# Side-chain edits in a minibinder against a DUF1257 domain-containing protein

The target, a DUF1257 domain-containing protein from a Bdellovibrionales bacterium, is represented by this sequence: MSHFSEIQTNLKNKTALQAALKRMGFEIEESASGVDVRGFFGDSVKADFKVLTRTHYDIGFKLNAQGSYEVIGDWELLPNVSGIEEEAFTQDLKREYAREVIVQLAQEKGYEIAVTENEESKDIELVVSQW

The starting design is a minibinder of 92 residues: DDDDDKKKVRLRFYIEIDDDDDDDDDDFDLFEKFAKKMFKFMDLLSKGKKLLVFKLGKGPKSVVLSPVSEDNKIELESNFGGLKVEMELEFE

The site combines a target helix, which presents A98, V101, I102 and L105, with a strand running from D123 to Q130. Target N10, L11 and K94 lie toward one end of this largely hydrophobic surface, and K109 and Y111 toward the other. The starting binder covers it with F28, F31, F39 and M42 from its first helix, and pairs its second strand with the target strand. All structures and outcomes described here are computed, and none has been tested experimentally.

## 1. Binder positions 1, 16 and 28

With D1→N, E16→Q and F28→M, predicted affinity is higher than for the starting design. On the binder helix, flexible M28 keeps the ring's contacts with target L11, K94 and Y97, and exchanges A98 for N10. Binder Q16 gains contact with target D123, plausibly because the amide avoids repulsion between acids. Position 1 has no steady contact in either form.

Binder L56 loses its packing against target I124, and models of this variant pair the binder's first strand with the target strand. All three edits are carried forward as the running best.

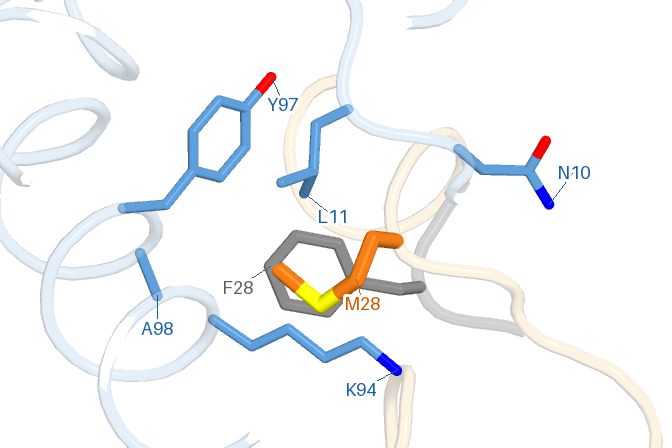
F28→M beside target N10, L11, K94, Y97 and A98, with the old side chain gray, the new one orange and target residues blue. These views use one predicted model apiece and draw its polar contacts as dashes; a bond that most other predictions lack is treated as absent in the text.

## 2. Binder positions 10, 29 and 35

The variant with R10→V, D29→H and A35→W is inferior to the running best by the score. On the first strand, valine only grazes target V127, where arginine packed. Binder H29 retains target N10 and K12, adding a backbone hydrogen bond, while W35 scarcely reaches the target. Binder F39 and M42 both lose target V128, so the bulky tryptophan may disturb how the helix sits.

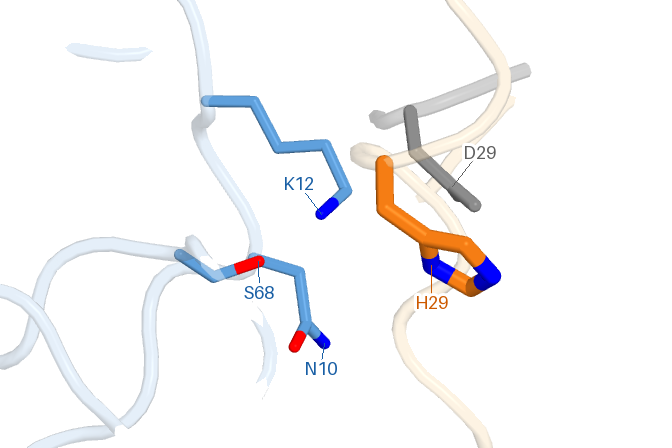
D29→H with target N10, K12 and S68.

## 3. Binder positions 15, 28 and 31

Predicted affinity is far lower after I15→L, M28→Y and F31→L. Binder L15 preserves strand pairing and adds target R99, and Y28 keeps the methionine's partners. At binder position 31, however, phenylalanine spanned target A98, V101 and I102, whereas leucine reaches only A98. Poorer coverage of this hydrophobic patch is a likely contributor.

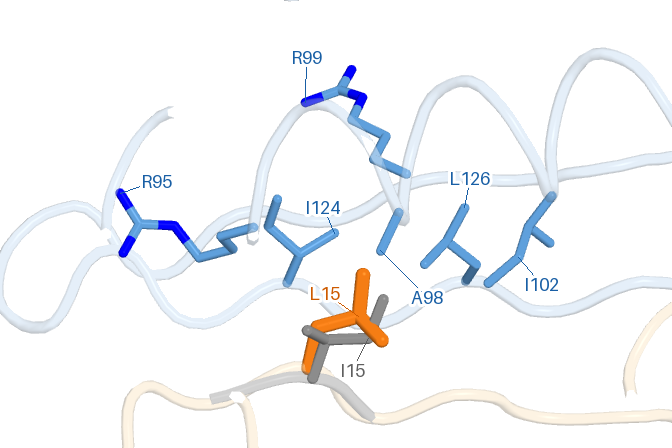
I15→L among target A98, R99, I124 and L126.

## 4. Binder positions 26, 32 and 83

Combining D26→E, E32→G and L83→I lowers predicted affinity. The longer acid in the binder loop loses the salt bridge to target K94. Glycine gives up the glutamate's hydrogen bond to target N13 and its packing against V101, and may also destabilize the helix. Binder I83 meets target K94 and R95, as leucine did.

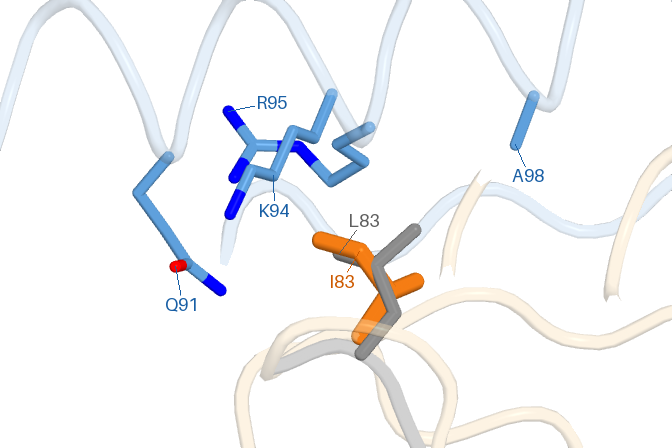
L83→I near target Q91, K94, R95 and A98.

## 5. Binder positions 11, 13, 14 and 39

The edits L11→M, F13→I, Y14→F and F39→E give a variant that is far inferior by the score. The strand edits preserve backbone pairing, though binder F14 lacks the hydroxyl that bonded to target D123. Binder F39 lay against target I102, L105, A106, Y111 and V128. Glutamate instead forms a salt bridge with target K109, probably a poor exchange for so much nonpolar packing.

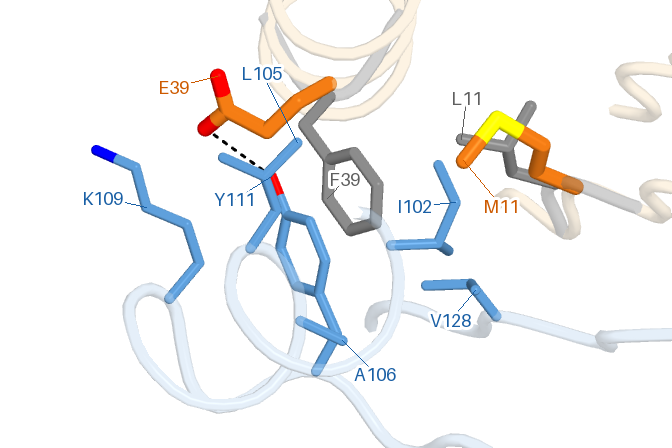
F39→E and L11→M with target I102, L105, K109, Y111 and V128.

## 6. Binder positions 17, 42 and 83

With I17→L, M42→K and L83→D, predicted affinity is much lower. The variant cannot be placed reliably on the target, so its contacts are unknown. In the running best, binder I17 touches target Q91, M42 rests by target Y111 and V128, and L83 lies along target K94 and R95. Introducing charge at the latter two packing positions may be costly.

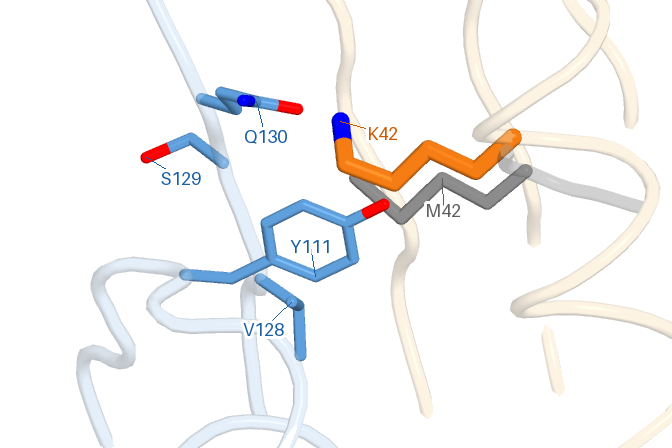
M42→K with target Y111, V128, S129 and Q130.

## 7. Binder positions 8, 42 and 81

A variant carrying K8→T, M42→Y and G81→Q is inferior by the score. The short threonine loses the lysine's packing against target W131. Binder Y42 keeps target Y111, V128 and Q130 but not S129, and Q81 retains the loop's backbone hydrogen bond to target K94. Either lost contact could contribute.

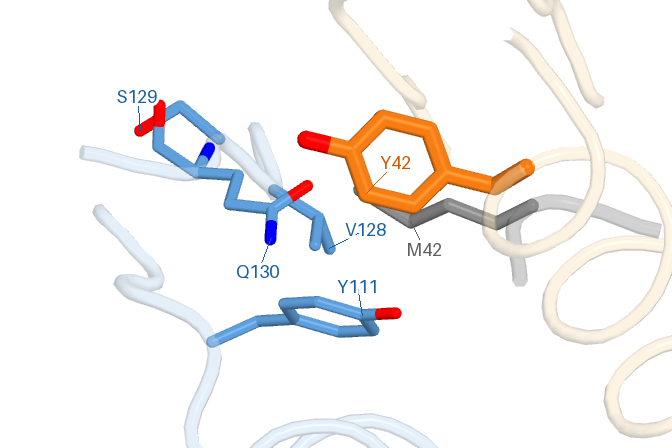
M42→Y beside target Y111, V128, S129 and Q130.

## 8. Binder positions 10, 28 and 29

Predicted affinity is lower with R10→Y, M28→F and D29→H. Binder position 10 trades target V127 for S129. The restored F28 loses target N10, and H29 only brushes N10 and no longer meets K12. Together these changes suggest a looser fit against the target's N-terminal loop.

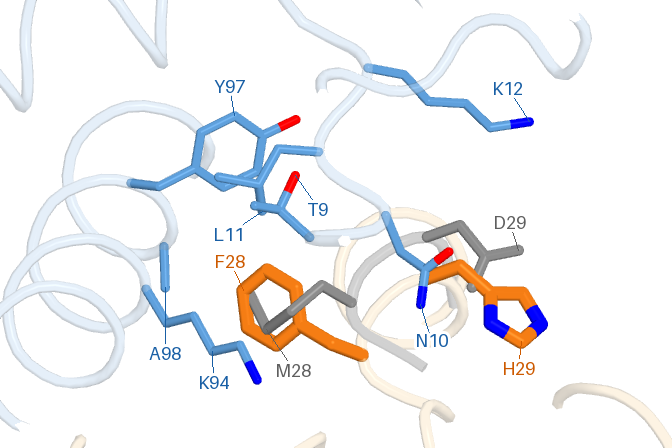
M28→F and D29→H near target N10, L11, K12, K94 and Y97.

## 9. Binder positions 17, 28, 42 and 83

Together, I17→D, M28→F, M42→F and L83→Q make the design far inferior by the score. Each edit loses a target partner: Q91, N10, Q130 and K94, respectively. Binder Q83 gains a hydrogen bond to the backbone of target R95, but this and the packing gained elsewhere apparently do not compensate.

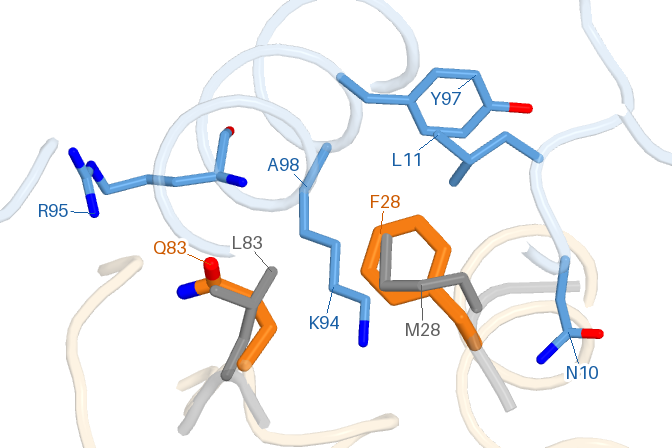
M28→F and L83→Q with target N10, L11, K94, R95 and Y97.

## 10. Binder positions 31, 32 and 43

After F31→W, E32→V and D43→Y, predicted affinity is far lower. Despite its larger ring, binder W31 loses target V101, which suggests that shape matters here as well as size. Valine keeps the glutamate's packing against target V101 but cannot replace its hydrogen bond to N13. Binder position 43 remains only marginally in contact with target Y111.

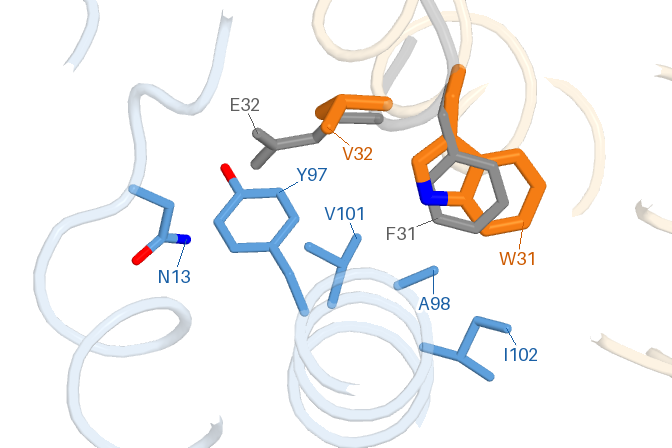
F31→W and E32→V beside target N13, A98, V101 and I102.

## 11. Binder positions 8, 29, 32 and 83

The combination K8→M, D29→E, E32→I and L83→E is far inferior by the score. Binder E29 gains a salt bridge to target K12, but M8 loses target W131 and I32 loses target N13. Binder E83 makes no lasting contact, although its charge complements target K94 and R95. Leucine may suit that spot because it packs against the aliphatic portions of those residues.

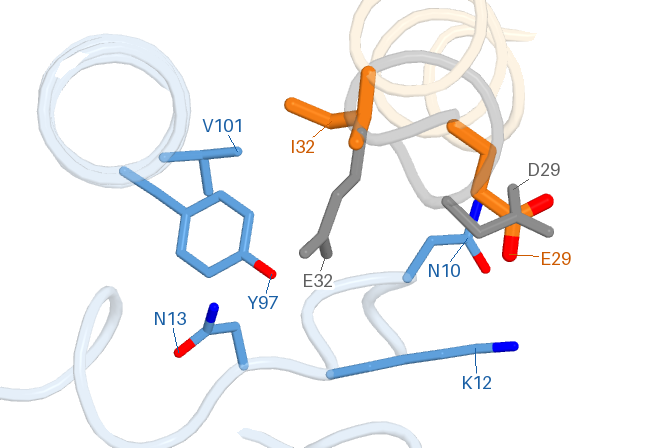
E32→I and D29→E with target N10, K12, N13 and V101.

## 12. Binder positions 17, 27, 31 and 39

With I17→V, D27→A, F31→N and F39→L, predicted affinity is much lower. Binder V17 adds target R95, and A27 gives up only a glancing contact. The small, polar N31 leaves the target's A98, V101 and I102 patch, while binder L39 falls short of target I102 and A106. Removing both aromatic rings probably leaves the helices poorly packed together.

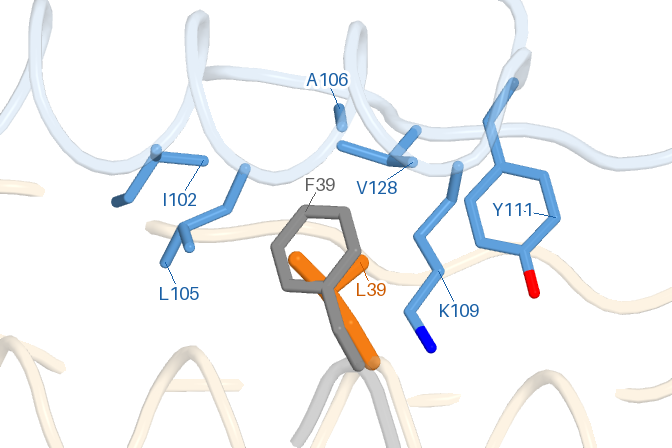
F39→L among target I102, L105, A106, Y111 and V128.

## 13. Binder positions 10, 13, 36 and 40

The variant with R10→K, F13→V, K36→E and K40→D is superior by the score. Binder K10 still meets target V127, and V13 keeps the phenylalanine's contacts with target I102 and L126, including the backbone pairing. On the helix, binder E36 retains target L105, while D40 forms a salt bridge with target K109 where lysine had no steady partner. Replacing two positive charges with acids plausibly suits this basic edge of the site.

Binder Y14 and Q16 also gain hydrogen bonds to target E125 and D123, respectively. No single edit can be credited, and all four join the running best.

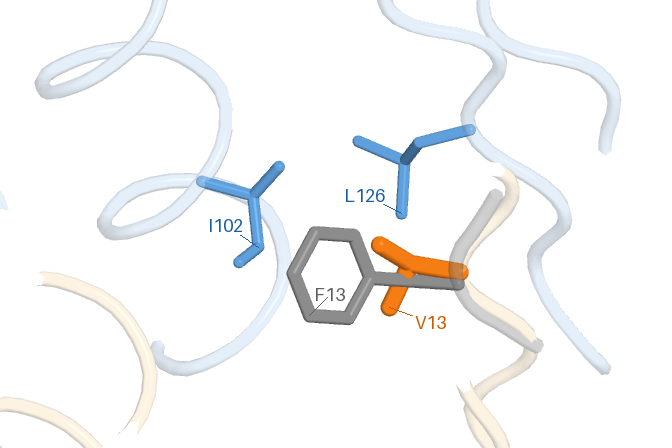
F13→V beside target I102 and L126.

## 14. Binder positions 11, 32, 39 and 42

The edits L11→V, E32→K, F39→L and M42→V leave predicted affinity far lower than that of the new running best. Binder V11 preserves strand pairing, but K32 loses the glutamate's hydrogen bonds to target N13 and Y97. Binder L39 and V42 both lose target V128, and L39 also loses target I102. Polar and hydrophobic losses may therefore add up.

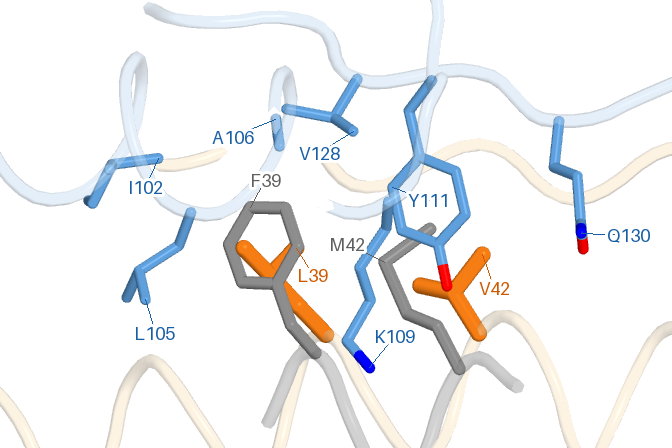
F39→L and M42→V with target I102, L105, Y111, V128 and Q130.

## 15. Binder positions 16, 36, 39 and 43

With Q16→L, E36→N, F39→L and D43→H, the design is inferior by the score. Binder N36 and H43 gain hydrogen bonds to target K109 and Y111, respectively, but L16 loses target D123 and L39 again misses target I102. The binder also shifts, losing the backbone bond between its V9 and target Q130, which makes individual effects hard to separate.

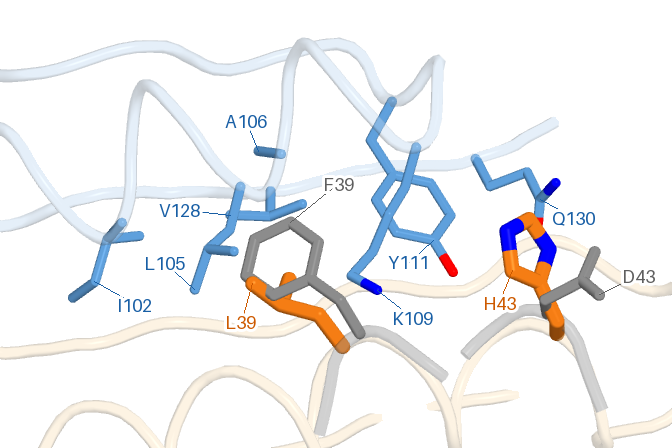
F39→L and D43→H near target I102, L105, K109, Y111 and V128.

## 16. Binder positions 11, 31, 39 and 40

Predicted affinity is far lower after L11→I, F31→A, F39→K and D40→I. No dependable arrangement of the complex emerges, so only the former contacts offer clues. Alanine removes the ring covering the target helix, lysine brings charge to a largely hydrophobic pocket, and isoleucine cannot form the salt bridge to target K109. Any of these could contribute.

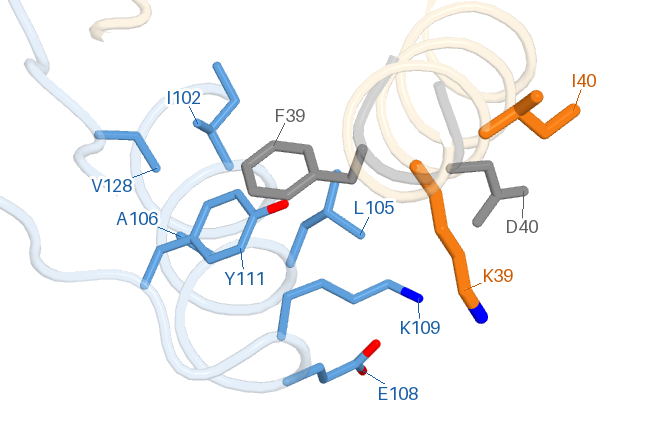
F39→K and D40→I with target I102, L105, K109, Y111 and V128.

## The best design and what the target favors

The overall best is variant 13, which carries D1→N, R10→K, F13→V, E16→Q, F28→M, K36→E and K40→D. Its interface is modelled with confidence, and its predicted affinity is far higher than that of the starting design.

Its sequence is: NDDDDKKKVKLRVYIQIDDDDDDDDDDMDLFEKFAEKMFDFMDLLSKGKKLLVFKLGKGPKSVVLSPVSEDNKIELESNFGGLKVEMELEFE

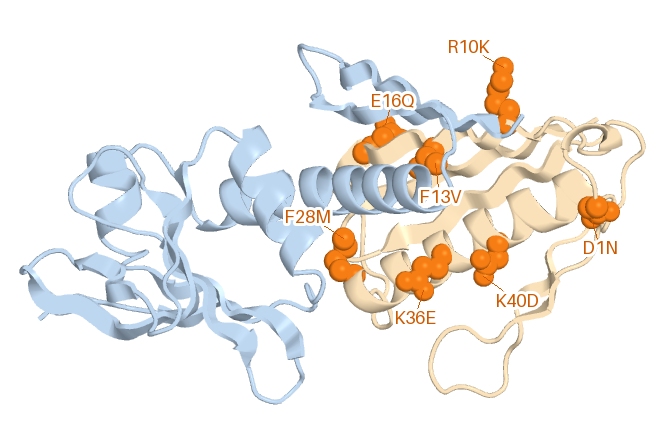
The final complex, with the target pale blue, the binder pale orange and side chains that differ from the start as orange spheres.

Because every variant combines edits, preferences at single positions remain inferences. The predictions favor a binder strand whose positions 9, 11, 13 and 15 pair with the backbone of target Q130, V128, L126 and I124. Valine suffices at binder position 13, while R12, Y14 and Q16 supply polar partners for target E125 and D123.

On the binder helix, the predictions favor phenylalanine at 31 and 39, both reaching target I102, flanked by flexible methionines at 28 and 42. They favor acids at the margins, with binder E32 bonding to target N13 and Y97 and binder D40 pairing with target K109. Beyond the helix, they favor binder L83 against target K94 and R95, and binder K8 against target W131. The changes to avoid are those that recur in variants of lower predicted affinity: replacing either phenylalanine or E32, moving away from methionine at 28 or 42, and making position 83 polar or charged.